# A minibinder against a UTRA domain, one change at a time

Our starting design was a 67-residue minibinder that lay with one strand alongside a strand of its target and a helix against the neighboring surface. The target was a UTRA domain-containing protein from Actinomycetes, possibly a single domain of it.

Target sequence: MLCVVLSVRMNDSAVALLGERPLPALAPGLREMAVRGIERRDAVLTWAGSPFAAVRSAPSSDLTGWECDETSFHLERFVPVDKTTDEGVPHIPEEGQRILLSQGLALALALREQVYALTPVVPVRCIVAANETNGTFRFHQIRPGEGWNVPDLDLYQSDKVLVVDIEPPGTAARP

Starting binder: MKSVKIEPTQDGRAKNTVNDKSKVIDFKELLDIITDLYEKGEAGILGDIVLSKSAVYEAYILLKELQ

The predicted pose of the binder on its target:
């Protein structure tokens, strides 16, 4: 039986924000994205059924950056949170930020089966961030020597950031 | 920064890595230990690994997903 390797890394502000509270059930829109899953297109991964992937050609370089741009979306598009507007700038209170971050974490974990269903199976990193104005979710294939996020997550000053890595077992995926 | 990695093996064990310290242990035993600590809201120790309450939380959510 094949086993998936999971890891999570969080900066100190993300740890404090989440407060060890249980993960929520996914908001319906996020559940739908998780069920639809991940699609391989040549050398890159996208959300399955994404119209934007059909419009942009995959680049010859920086595939990791391309994937992060193509897969990125604002969690609050699907997750209702309170926000106020001050001089046209949205502000999401801390409880809303916690909700967005926890939903992003739940979404990353829900992608486990979709990553495992890829042919071939490749490792994937999900990057979730929340701040006073939005929550973001993105993913990319893990490629040696490449990364999108700053490796020391505590260098993010304003963002609560977490990273989930979903990795296949060794090269012999089936005995 | 808090980092937890769970790497199950085919022999029913798992390698639990917390901030670069690792212990290989039976998966069910690890799940039981972590679940107990999480439910009690406690920190703990696993071999050489000191488990802060946040590390327990992170291990718990990964183990529940992998179970």
């Amino acid at each position: 039986m094949l086993c998936v390797v999971l890891s999570v890394r969080m900066n100190d502000s993300a740890v404090a924000l989440l407060g060890e509270r249980p993960l929520p059930a996914l908001a319906p829109g996020l559940r739908e994205m998780a069920v639809r899953g991940i699609e391989r297109r040549d050398a890159v991964l996208t959300w399955a059924g994404s119209p934007f992937a059909a419009v942009r050609s995959a680049p010859s370089s920086d595939l990791t950056g391309w994937e992060c741009d193509e897969t990125s979306f604002h969690l609050e598009r699907f997750v209702p949170v309170d926000k106020t507007t001050d001089e046209g700038v949205p502000h999401i209170p801390e409880e809303g930020q916690r909700i967005l971050l926890s939903q992003g974490l739940a979404l990353a974990l829900a992608l486990r089966e979709q990553v495992y269903a890829l042919t071939p199976v490749v490792p994937v990193r999900c990057i979730v961030a929340a701040n006073e104005t939005n929550g973001t979710f993105r993913f990319h294939q893990i490629r040696p020597g490449e990364g999108w996020n700053v490796p020391d997550l505590d260098l993010y000053q304003s963002d609560k950031v977490l990273v989930v890595d979903i990795e296949p077992p060794g090269t012999a995926a089936r005995p | 920064m808090k980092s937890v990695k769970i790497e199950p093996t085919q022999d029913g064990r798992a390698k639990n890595t917390v901030n670069d310290k690792s212990k290989v242990i039976d998966f069910k035993e690890l799940l039981d230990i972590i679940t107990d600590l999480y439910e009690k809201g406690e920190a703990g120790i696993l071999g050489d690994i000191v488990l802060s309450k946040s590390a327990v939380y992170e291990a718990y959510i990964l183990l529940k997903e992998l179970q």

Binder residues K2, V4 and I6 paired, backbone to backbone, with target M10, V8 and L6. The binder's second helix presented Y57, E58, I61, L62, E65 and L66, with E65 forming a salt bridge to target R112, while its first helix contributed Y38.

Every structure and every shift in binding described here was predicted, not measured. Each step altered the best design so far, which we'll call the parent.

## Step 1: V4N

We began with binder V4, whose backbone paired with target V8, changing to asparagine. The predicted loss was large, and no reliable bound arrangement emerged. Valine suits a strand much better than asparagine does, so the pairing may have suffered.

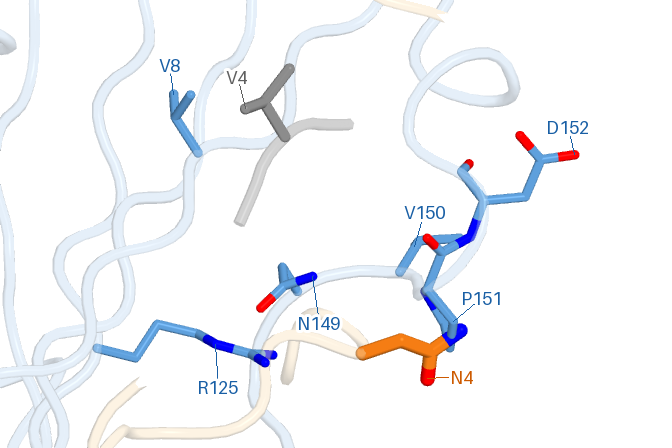
V4N laid onto the parent's pose near target V8 and P151, with the old side chain gray, the new one orange and target residues blue. Here and below, any dashes link polar atoms that lie close in one sampled model; only those that persist from model to model count as bonds in the text.

## Step 2: Y57K

Binder Y57 rested against target L18, E20 and R21 and hydrogen-bonded to the R21 backbone. With lysine there, the design was predicted to bind far more weakly, and its placement became uncertain. A flexible, charged chain probably could not replace a broad ring against this loop.

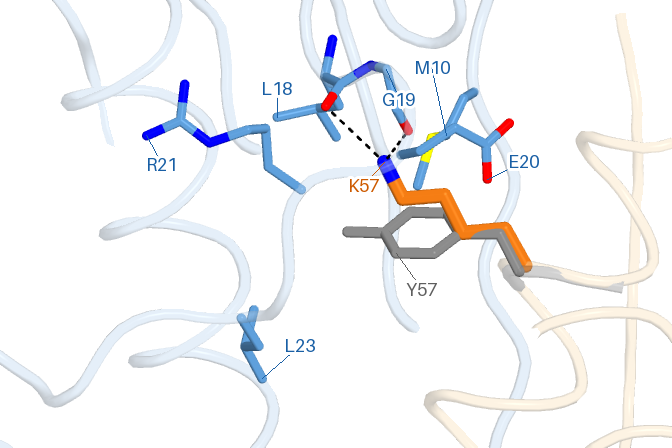
Y57K beside target L18, E20, R21 and L23.

## Step 3: Y38F

This change removed the hydroxyl from binder Y38, which hydrogen-bonded to the backbone of target E20. The predicted effect was negative. Phenylalanine still touched E20, but binder Y57 lost its packing against target R21, as did binder L66 against target V4. The missing hydrogen bond was the likeliest cause.

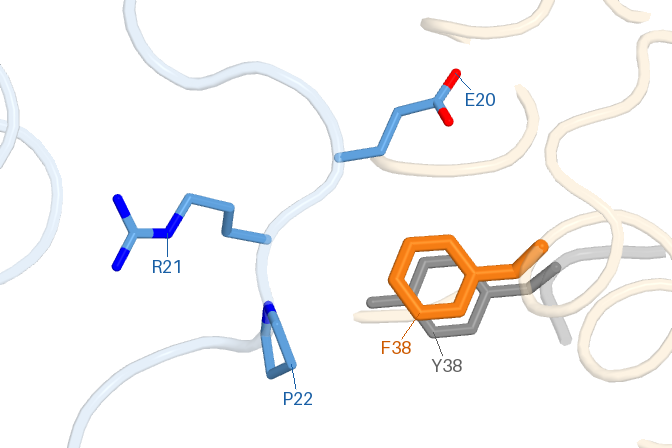
Y38F next to target E20, R21 and P22.

## Step 4: E7Q

Back on the strand, binder E7, which leaned on target V5, became glutamine. The modelled interaction got much weaker, leaving no dependable pose. Charge may have played a part, though the contact with V5 did not explain the result.

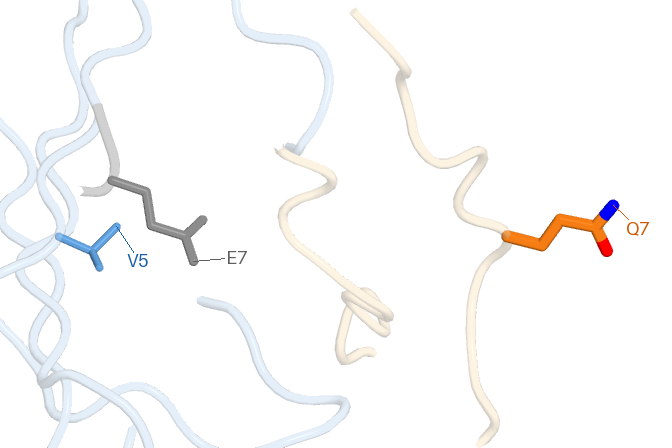
E7Q overlaid on the parent's pose, with target V5.

## Step 5: I61F

Binder I61 nestled against target L23 and L105, and phenylalanine took its place. This was predicted to destabilize the complex severely, and the binder could not be placed with confidence. Both side chains are hydrophobic, which suggested that this patch was sensitive to shape.

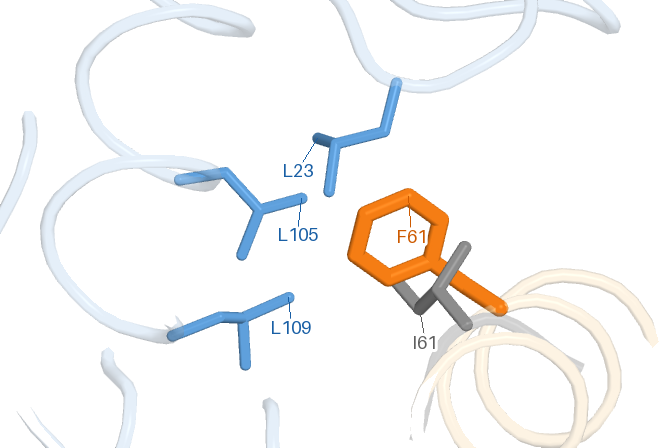
I61F among target L23, L105 and L109.

## Step 6: L66P

Proline replaced binder L66, a helix residue touching target V4 and L6. The result was a large predicted loss, with no trustworthy complex to inspect. Proline lacks a backbone amide hydrogen, so it probably disturbed the end of the helix while also removing leucine's packing.

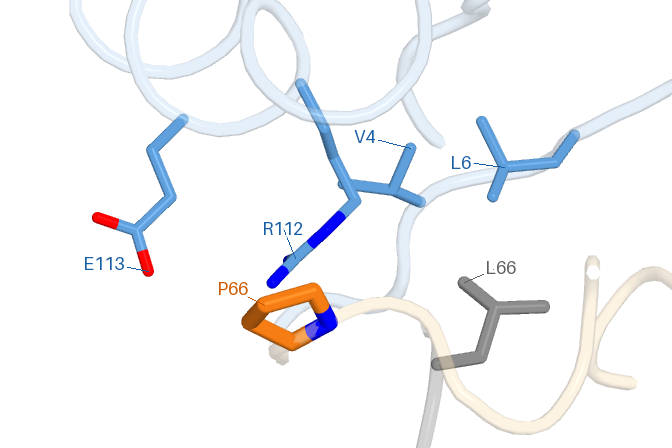
L66P superimposed on the parent's pose near target V4, L6 and R112.

## Step 7: T9Y

With the starting design still the parent, binder T9, which only grazed target C3, became tyrosine. The variant was predicted to bind more tightly and became the new parent. Y9 itself held no steady contact with the target, while packing against target V4 passed from binder L66 to binder P8. The strand may have settled differently, but the contacts offered no clear explanation.

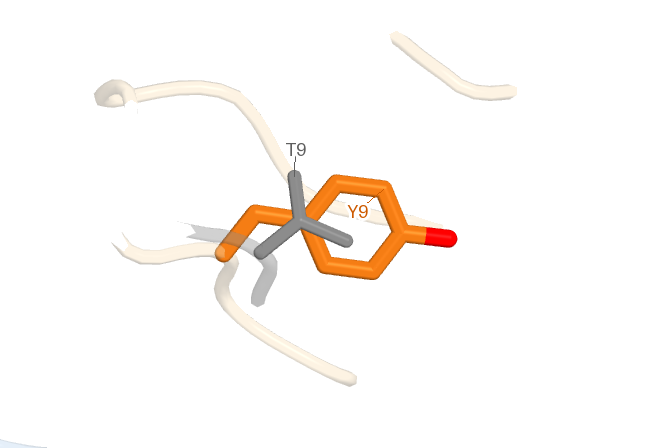
T9Y, with no target residue close enough to be drawn.

## Step 8: E7D

Aspartate kept the charge of binder E7 but shortened the side chain that lay against target V5. The predicted effect was strongly negative, and the binding geometry was left unresolved. Taken with glutamine, this suggested that the position needed glutamate's reach and charge together.

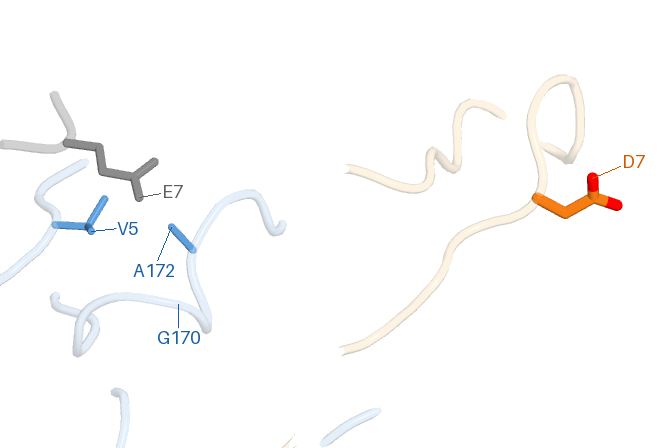
E7D laid onto the parent's pose near target V5, G170 and A172.

## Step 9: V4N with Y9 present

Binder V4, still paired with target V8, again became asparagine, now in the parent carrying Y9. The modelled interaction got far weaker, once more without a credible pose. Tyrosine evidently could not offset what was probably a poor strand residue in the middle of the pairing.

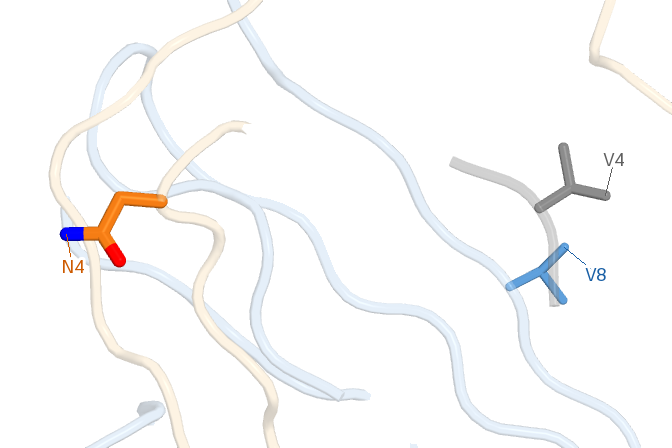
V4N overlaid on the parent's pose beside target V8.

## Step 10: E7V

Here binder E7, in contact with target V5, was exchanged for valine, a hydrophobic residue common in strands. The design was predicted to bind much more weakly and had no well-defined placement. That fitted a need for both length and charge, although no charged partner for E7 was evident on the target.

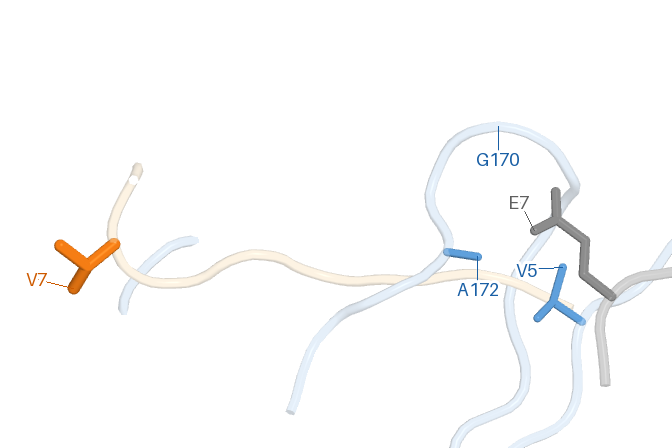
E7V superimposed on the parent's pose, with target V5, G170 and A172.

## Step 11: I61M

Methionine, similar in size but unbranched, replaced binder I61 against target L23 and L105. A large predicted loss followed. Yet M61 touched both leucines, and binder K2 gained packing against target V15, so the contacts alone did not account for it. As with phenylalanine, isoleucine's compact, branched shape may have been what was missing.

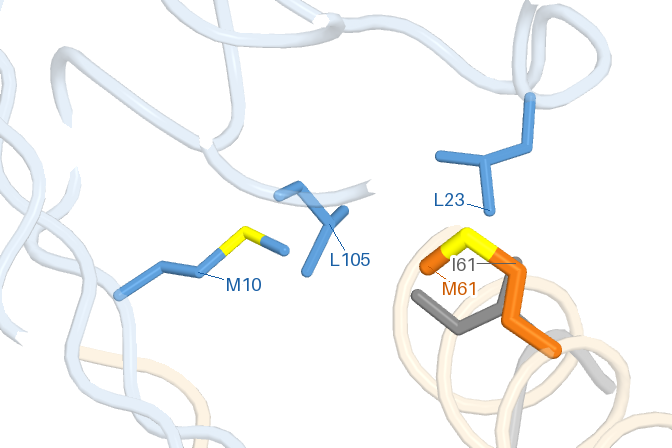
I61M near target M10, L23 and L105.

## Step 12: K5L

Binder K5 stretched across target V5 and S7. Changing it to leucine was predicted to destabilize the complex greatly, and no convincing arrangement remained. Perhaps lysine's slender chain and charged tip suited this partly polar surface better than a branched hydrocarbon.

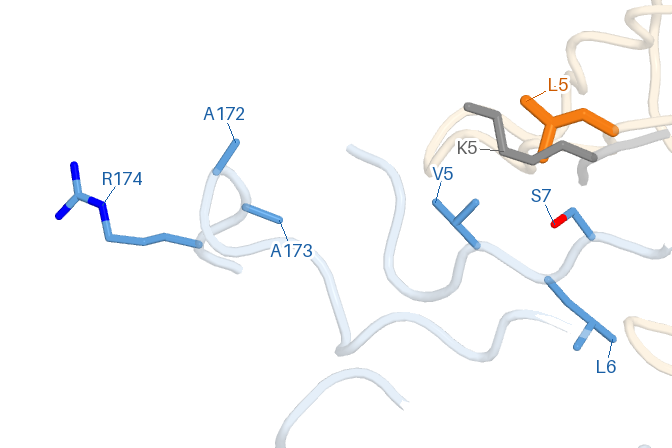
K5L beside target V5, L6 and S7.

## Step 13: P8K

Binder P8, which sat against target V4 in the parent, became lysine. The modelled interaction got stronger, and K8 was carried forward with Y9. Its backbone now hydrogen-bonded to that of target V4, while binder K2 and L66 picked up packing against target V15 and R112, respectively. Removing proline frees a backbone amide, so the benefit probably came from longer strand pairing more than from lysine's charge.

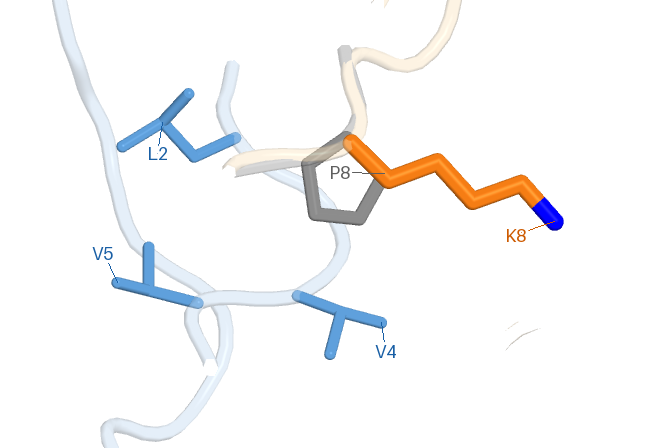
P8K alongside target L2, V4 and V5.

## Step 14: Q10A

Just past the strand, binder loop residue Q10 brushed target M1. Trimming it to alanine left predicted binding essentially unchanged, and the parent kept glutamine. A10 made only glancing contact with target L2, so neither side chain seemed to contribute much.

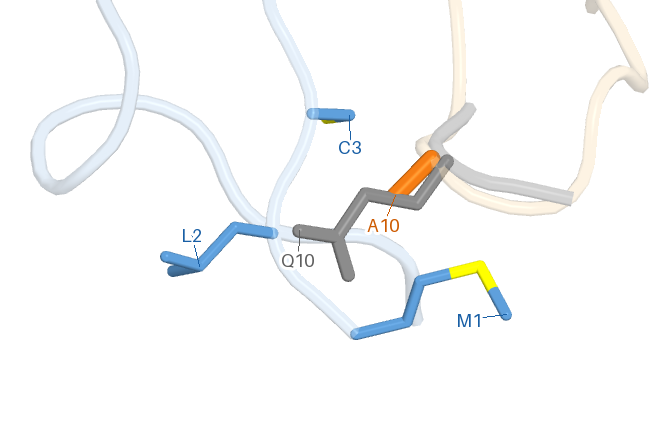
Q10A near target M1, L2 and C3.

## Step 15: K2L

Leucine replaced binder K2, which in this parent paired with the backbone of target M10 and touched target V15. The predicted effect was positive, and the change was kept. Binder L2 preserved both contacts, and its hydrophobic side chain plausibly suited V15 better.

Distant contacts shifted too, which left the cause uncertain. Target E20 gained packing from binder K53 and a hydrogen bond from binder S54, while losing its contacts with binder Y38. Binder Y57 also stopped packing against target L18.

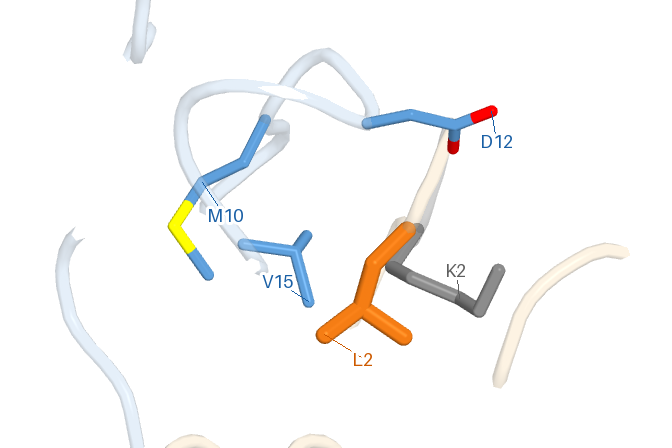
K2L beside target M10, D12 and V15.

## The best design and what this target wants

The highest-ranked variant combined T9Y, P8K and K2L, and was predicted to bind far more tightly than the start.

Final binder: MLSVKIEKYQDGRAKNTVNDKSKVIDFKELLDIITDLYEKGEAGILGDIVLSKSAVYEAYILLKELQ

In its confidently modelled interface, backbone pairing ran from binder L2 with target M10 all the way to binder Q10 with target L2. Binder Y9 now lay against target M1 and C3.

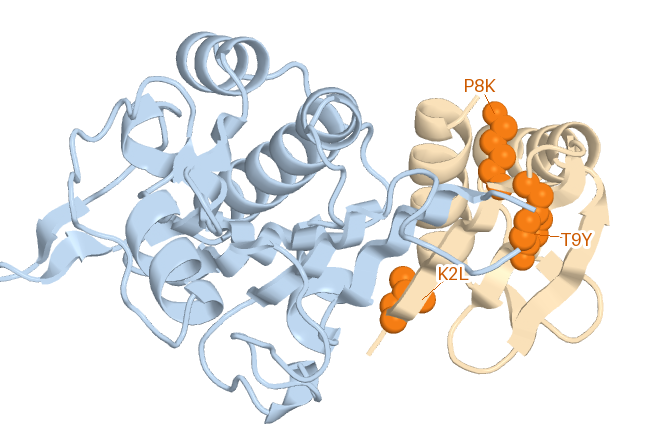
The whole final complex, with the target pale blue, the binder pale orange and the side chains that differ from the start as orange spheres.

So what should we take away? Above all, the predictions favored a long binder strand paired through positions 2, 4, 6 and 8. They preferred hydrophobic leucine at 2, strand-friendly valine at 4, and a residue with a free backbone amide, here lysine, at 8. Between these, they favored the long, charged K5 and E7, followed by tyrosine at 9, while position 10 tolerated alanine.

On the binder's helices, the predictions favored aromatic Y57 against the target's loop, branched I61 against its leucines, and leucine at 66. Tyrosine was preferred to phenylalanine at 38, although its hydrogen bond was absent from the best design. Binder I6, E58, L62 and E65 also formed the interface but were never varied.

The things to avoid, by these predictions, were proline in the pairing strand or contact helix, asparagine at 4, leucine at 5 and lysine at 57. Even close substitutes at 7 and 61 brought large predicted losses.